# Varying a minibinder against FAD:protein FMN transferase

The target is FAD:protein FMN transferase from Gammaproteobacteria.

Target sequence: MLKNLLLITVFISLTACEKTVQEYHHSSLHFGTLIDITLYDVSESQADEAFKQLDKDFSYMHSAWSPWESGSVGRTNNLLKTGATFSIGPGVLELIKKSAAIANNTEQLFNPAIGELINLWQIHKHDDPDIKPPENKLIEQLIKNNPRLDDIKIEGVKIQTDNPHVLLNFGAFAKGYAIDLEIEMLKNRGIKNAIINTGGDLKAIGSHGDRPWYIAIRHPRLDTWIAKIEASNDESVFTSGDYERFYQYQGKRYHHILDPRTGYPAQGVQSVTVLHTDSGLADAAATALFVAGPDKWQEIANNLHLKQVMLIDSKGVVHVTPAMKKRLKFNSQIDTTILTATDL

Starting binder sequence: MSEDDFAVEFEDGVRFRVDEIEAEEEDGWTVYRVKLRNLSDPRRRPATFTYRKKGFRIEFESVKSDDEEFVEELFKNNKEEIEDFIAYLMF

Computed backbone of the complex, before any changes:
Amino acid sequence: MLKNLLLITVFISLTACEKTVQEYHHSSLHFGTLIDITLYDVSESQADEAFKQLDKDFSYMHSAWSPWESGSVGRTNNLLKTGATFSIGPGVLELIKKSAAIANNTEQLFNPAIGELINLWQIHKHDDPDIKPPENKLIEQLIKNNPRLDDIKIEGVKIQTDNPHVLLNFGAFAKGYAIDLEIEMLKNRGIKNAIINTGGDLKAIGSHGDRPWYIAIRHPRLDTWIAKIEASNDESVFTSGDYERFYQYQGKRYHHILDPRTGYPAQGVQSVTVLHTDSGLADAAATALFVAGPDKWQEIANNLHLKQVMLIDSKGVVHVTPAMKKRLKFNSQIDTTILTATDL
Amino acid sequence: MSEDDFAVEFEDGVRFRVDEIEAEEEDGWTVYRVKLRNLSDPRRRPATFTYRKKGFRIEFESVKSDDEEFVEELFKNNKEEIEDFIAYLMF
């Protein structure tokens, strides 16, 4: 009787001494942006191990997927120029295959093969006081080359292209894809409640206890939020905006989102926000819809089977799909014109 | 191939280049065989890394060379660098 009471007391005391649910935060710099990670309902050791692996994985992905370094994408670009058949690693192969499927459904408005055009614009040097836009003749020459991921022939792990102007740059897809990979790593570690925030682009799993994860969507011109959303069911929120990277030259803004049709920064849109469970798709789609513009974004969204989109045009008018409108709570302190897209 | 594809450098400056990757499907796994060339000593024989992948699960299987004693000693002394190399192959 006393031994059974001691065993029950020890069990009750151990159960009663079980700590309150814990929340852990980590911030690090990857992909040229601050990455904020919150884990909920995990132990300290579980969080520490996950954060170390996240930083290690993001560091490898940066090196592997950078077009500027000797990693896997840089090597692939060097060999593609030769016209030879060569082997690539499964990581880069997956990146090519997933990106090609998305690019084809956007009429190539999202195009990871236009690295020569991106290099010509030198947007990574936007803080250089001597930066200026490229000569129009050089832009026109690059557009005629028409490089596409479909120019790459794939057989197993071997690839080849006859188009020497294919130069891979996954900058419009890689962040979303990386987040999906890391969410799966967290799940494989038994982590059920997390949010990864990459400069305002995010994916959430589970919940924050008895409440959902709350997400604020930045206003493209004001220092406030335009809308809020409750994230659930492995949802991600990705935004492409003309305010993220740009430089001024002779009174004009030149932002980083290039239109493959013209070779210049896309016009007519301030931002596009996509809600989807596939973060790589959401990242690439936000770019493609931004490039498509106010007259074509609904056609491209339909081709991608996207139901949850918000586009803010150059006049600050909000265009929202019916399904997205049901998800958003707009900032009542801002006088905003909101139009519901009728073709989705 | 006309140029170095991909290299890893170990603690003592030994460098390997990826010469070839072969893939085979086995029971829902993809088995990869990666042929490496030692750039630091051209007389050293190539090594083959074998690993398998199922979704995001990656499992190292083996490293083999005609000079197995050398490769085993190299891996013994450079475990972190080899883990980094596998990660580069995966991402």

Every structure and binding outcome here is a computed prediction, with no experiment behind it.

## Round 1: Positions 51 and 90

The starting binder is the first parent, and it receives two replacements: Y to L at position 51 and M to L at position 90. Y51, on the fourth strand, grazes target P90, while M90, on the helix, rests against that same proline.

If we introduce this pair, we can expect about the same binding, so the parent stays.

The binder shifts on the target, leaving L51 without a steady partner and L90 just brushing target G91. Both leucines are hydrophobic, which may help the interface tolerate the exchange.

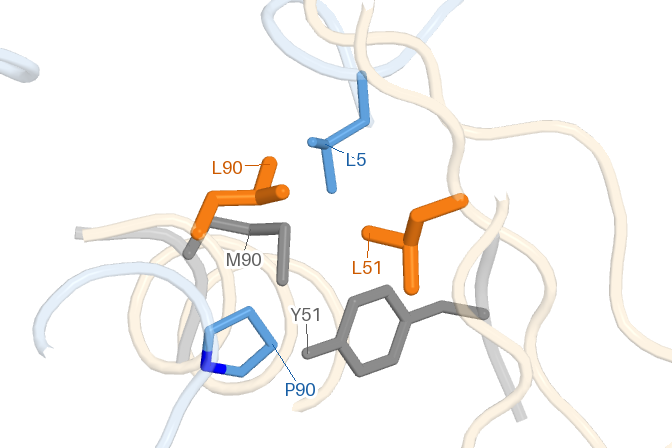
Y to L at position 51 and M to L at position 90, with old side chains in gray, new ones in orange, and target L5 and P90 in blue. Here and below, any dashes link polar atoms that lie close in one sampled model; the description keeps to bonds found in a majority of the models.

## Round 2: Positions 56 and 88

Next come F to D at position 56 and Y to P at position 88. F56, in a loop, lies against target L181 and E184, and Y88, on the helix, covers target S63 and A64.

Against the parent, this pair likely loses on binding, and it is dropped.

The variant has no reliable placement on the target. Proline may disrupt the helix, and aspartate may be repelled by target E184, but the two effects cannot be separated.

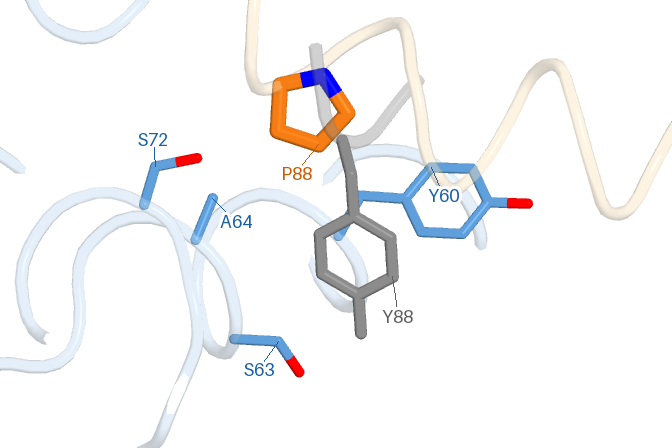
Y to P at position 88, laid onto the parent's pose beside target Y60, S63, A64 and S72.

## Round 3: Positions 21 and 56

This round combines I to V at position 21 with F to L at position 56. I21, on the second strand, makes a backbone hydrogen bond to target S87 and touches target V157. F56 meets target L181 and E184.

Compared with the parent, the variant's predicted binding is judged worse, and neither replacement is kept.

Its docking is too uncertain to read contacts from. Both side chains shrink, so either could leave a gap in the packing.

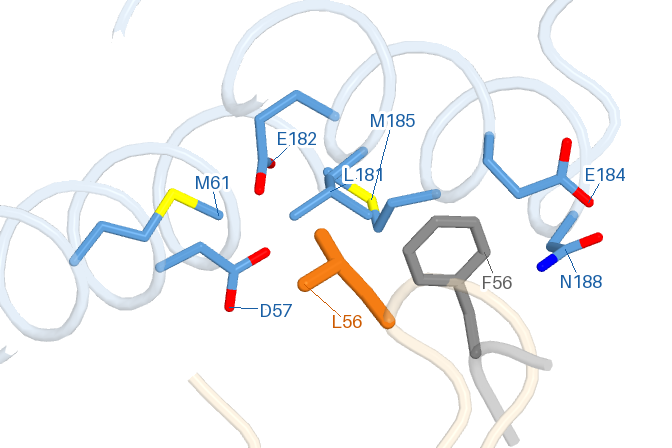
F to L at position 56, with target residues including M61, L181, E184 and M185.

## Round 4: Position 32

The single replacement is Y to F at position 32. This tyrosine, on the third strand, sits against target P90 and V157.

In summary, the replacement is a predicted setback, and Y32 stays.

No convincing complex emerges. Only a hydroxyl group is removed, which suggests that it matters, although the parent's contacts do not show why.

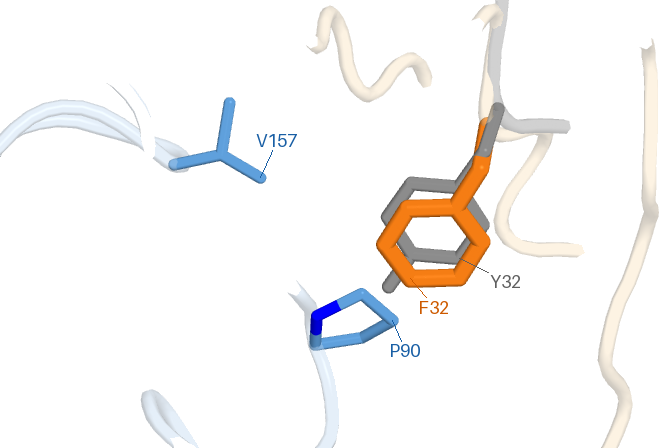
Y to F at position 32, laid onto the parent's pose beside target P90 and V157.

## Round 5: Positions 21 and 90

Here the replacements are I to R at position 21 and M to V at position 90. I21 engages target S87 and V157, and M90 leans on target P90.

Introduced into this binder, the pair is a setback for predicted binding and is discarded.

The binding geometry is unresolved. A long, charged arginine may suit target V157 poorly, or valine may be too short to reach target P90.

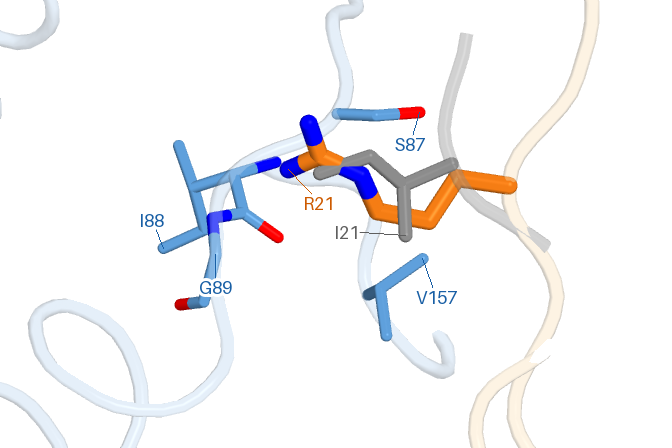
I to R at position 21, with target S87, I88, G89 and V157.

## Round 6: Positions 83 and 87

Two helix residues change: E to W at position 83 and A to L at position 87. E83 has no lasting contact with the target, while A87 touches target Y60.

If we make both replacements, we can expect looser binding, so the parent is retained.

The variant cannot be positioned with confidence. The added bulk may fit awkwardly near target Y60, but neither replacement is tested alone.

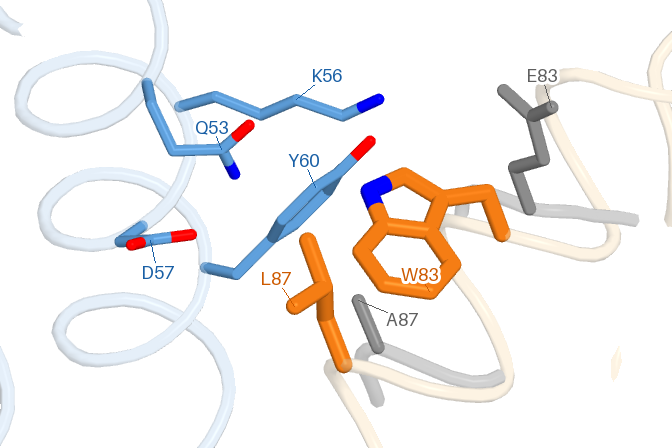
E to W at position 83 and A to L at position 87, with target Q53, K56, D57 and Y60.

## Round 7: Positions 6 and 80

This round makes F to D at position 6 and E to V at position 80. F6, in a loop, lies against target R75. E80, on the helix, has no regular target partner.

Against the parent, this pair likely wins on binding by a wide margin, and the variant becomes the new parent.

D6 forms a salt bridge with target R75 and touches target L79, while V80 still has no partner. Binder L89 gains contact with target G89, and binder F91 loses target L181. Pairing opposite charges is the likeliest source of the gain, though V80 could contribute indirectly.

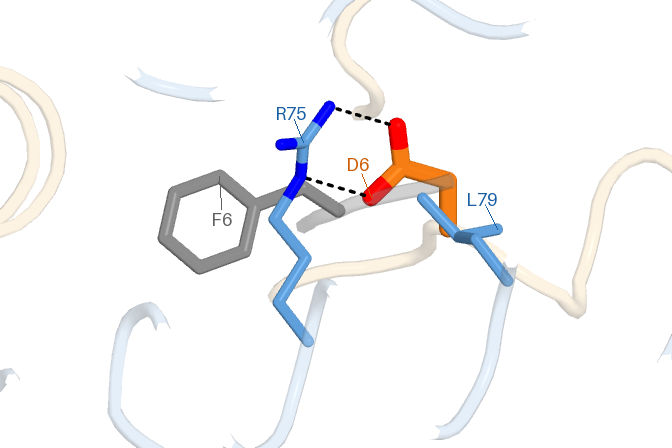
F to D at position 6, with the old binder laid onto the new pose beside target R75 and L79.

## Round 8: Positions 6 and 88

The replacements are D to Y at position 6 and Y to F at position 88. D6 pairs with target R75 and touches target L79, while Y88 now contacts target Y60, S63 and A64.

Weighed against the parent, the variant is predicted to bind far worse and is set aside.

No dependable pose is found. Tyrosine cannot make the salt bridge, a plausible cause, though the hydroxyl lost at position 88 may also count.

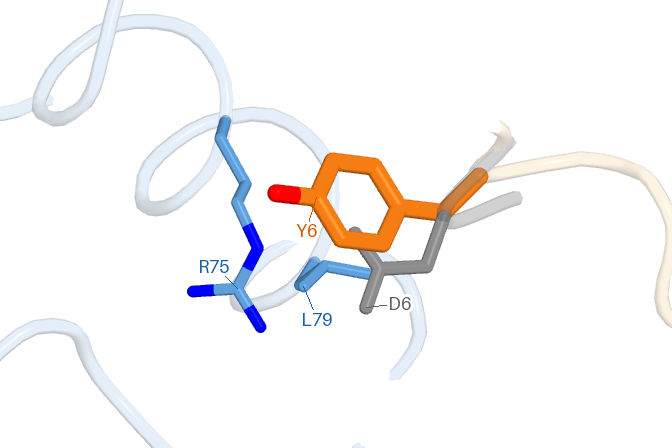
D to Y at position 6, laid onto the parent's pose beside target R75 and L79.

## Round 9: Position 88

Now Y to V at position 88 is made alone, replacing the ring that meets target Y60, S63 and A64.

In short, this is a predicted improvement, and V88 is carried forward.

Valine keeps target S63 and A64 but gives up target Y60. Elsewhere, binder V18 picks up target R75, and binder F91 picks up target D57. A compact side chain over these small target residues may let the binder settle more snugly.

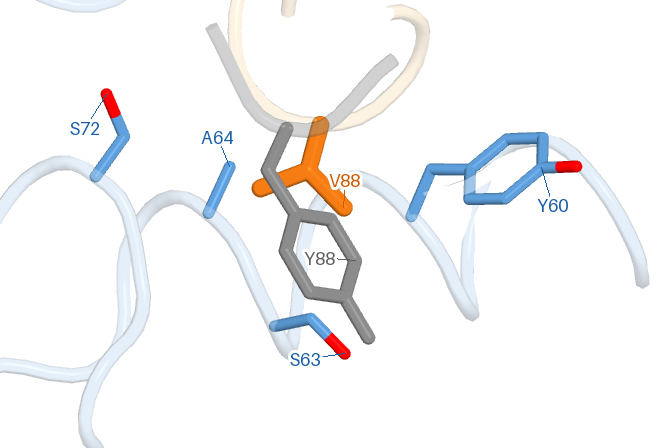
Y to V at position 88, with target Y60, S63, A64 and S72.

## Round 10: Position 56

The replacement is F to E at position 56, where the ring rests on target L181 and E184.

Introduced into the parent, glutamate is a setback for modelled binding and is not kept.

E56 only skims target L181 and N188, and binder I21 shifts its packing from target S87 to target I88. A negative charge probably fits badly beside a hydrophobic leucine and another glutamate, which agrees with the aspartate variant in round 2.

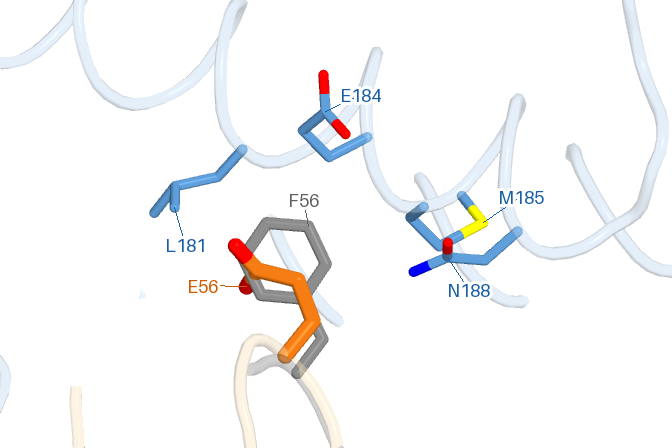
F to E at position 56, with target L181, E184, M185 and N188.

## Round 11: Position 90

This round makes M to R at position 90, where methionine lies against target P90.

If we introduce arginine, we can expect much looser binding, so M90 remains.

The prediction settles on no clear arrangement. The proline's ring probably favors a nonpolar neighbor over a charged one, consistent with the tolerated leucine in round 1.

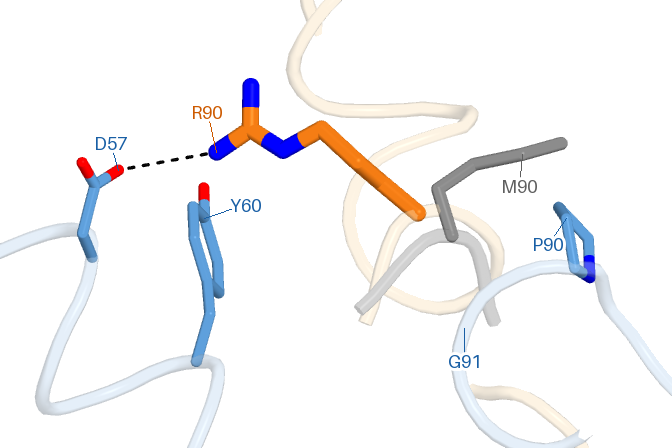
M to R at position 90, with target D57, Y60, P90 and G91.

## Round 12: Positions 56 and 87

The pair here is F to T at position 56 and A to M at position 87. F56 contacts target L181 and E184, and A87 contacts target Y60.

Against the parent, this pair likely wins on binding, and both replacements are carried forward.

T56 keeps target L181, and M87 lies against target Y60. Binder M90 gains a backbone-to-backbone hydrogen bond with target G91, while binder I21 and K53 gain target I88 and P90, respectively. Binder E20 loses a salt bridge to target K158, and binder A23 leaves target V157.

Flexible methionine may mold itself to the tyrosine, and the smaller, uncharged threonine may let the binder reseat. Neither can take the credit alone.

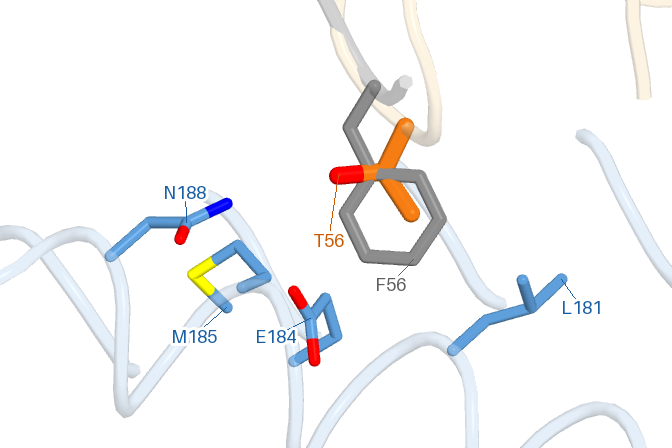
F to T at position 56, with target L181, E184, M185 and N188.

## Round 13: Positions 18 and 89

Next are V to I at position 18 and L to Y at position 89. V18, on the second strand, touches target R75. L89, on the helix, makes glancing contact with target S72, G89, P90 and G91.

Set beside the parent, the variant's computed binding is judged worse, and it is dropped.

I18 keeps target R75, and Y89 presses against target G71, S72 and R75. Binder D6 moves its packing from target L79 to R75, while binder I21 and V88 lose packing with target S87 and G71, respectively. Crowding around the arginine may cost more than the new contacts provide.

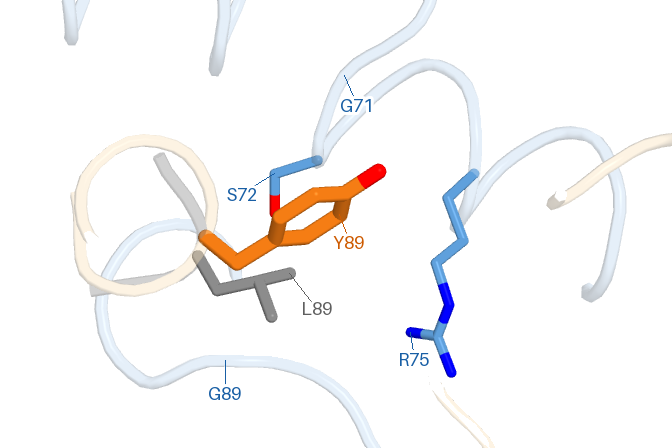
L to Y at position 89, with target G71, S72, R75 and G89.

## Round 14: Positions 1 and 87

This round makes M to L at position 1 and M to W at position 87. M1, in the opening loop, touches target L79 and T82, and M87 rests on target Y60.

In sum, the pair is a large predicted setback, and the parent stands.

L1 keeps target L79 and trades target T82 for A84, while W87 still meets target Y60. These contacts do not explain so large a drop, though tryptophan may be too bulky here.

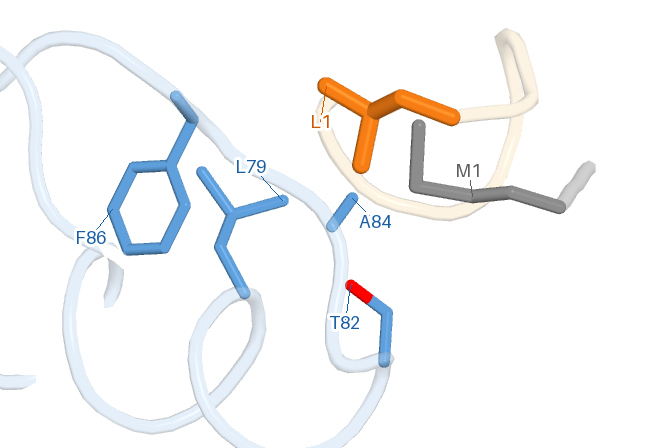
M to L at position 1, with the old binder laid onto the new pose beside target L79, T82, A84 and F86.

## What the target wants from a binder

The best design overall comes from round 12. It differs from the start by D6, T56, V80, M87 and V88, has a confidently modelled interface, and is predicted to bind far better.

Final sequence: MSEDDDAVEFEDGVRFRVDEIEAEEEDGWTVYRVKLRNLSDPRRRPATFTYRKKGTRIEFESVKSDDEEFVEELFKNNKVEIEDFIMVLMF

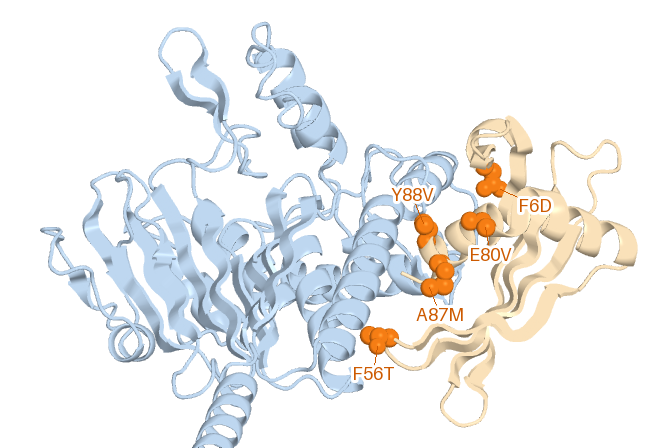
The final complex, with the target in pale blue, the binder in pale orange, and side chains that differ from the start as orange spheres.

The predictions favor a helix that gathers binder D84, M87 and the adjoining F91 around target Y60, with D84 hydrogen bonding to it. They favor compact valine at position 88, over target S63 and A64, and methionine at 90 and tyrosine at 32, against target P90. Backbone hydrogen bonds from binder I21, M90 and F91 reach target S87, G91 and W65, respectively. On the evidence of paired replacements, they also favor an acidic residue at position 6, facing target R75, and uncharged threonine at 56, beside target L181.

The clearest things to avoid, each tested alone, are glutamate at binder position 56, arginine at 90 and loss of the hydroxyl at 32. Paired replacements also cast doubt on proline at 88, leucine or tryptophan at 87, tyrosine at 89, aromatic rings at 6 and giving up I21.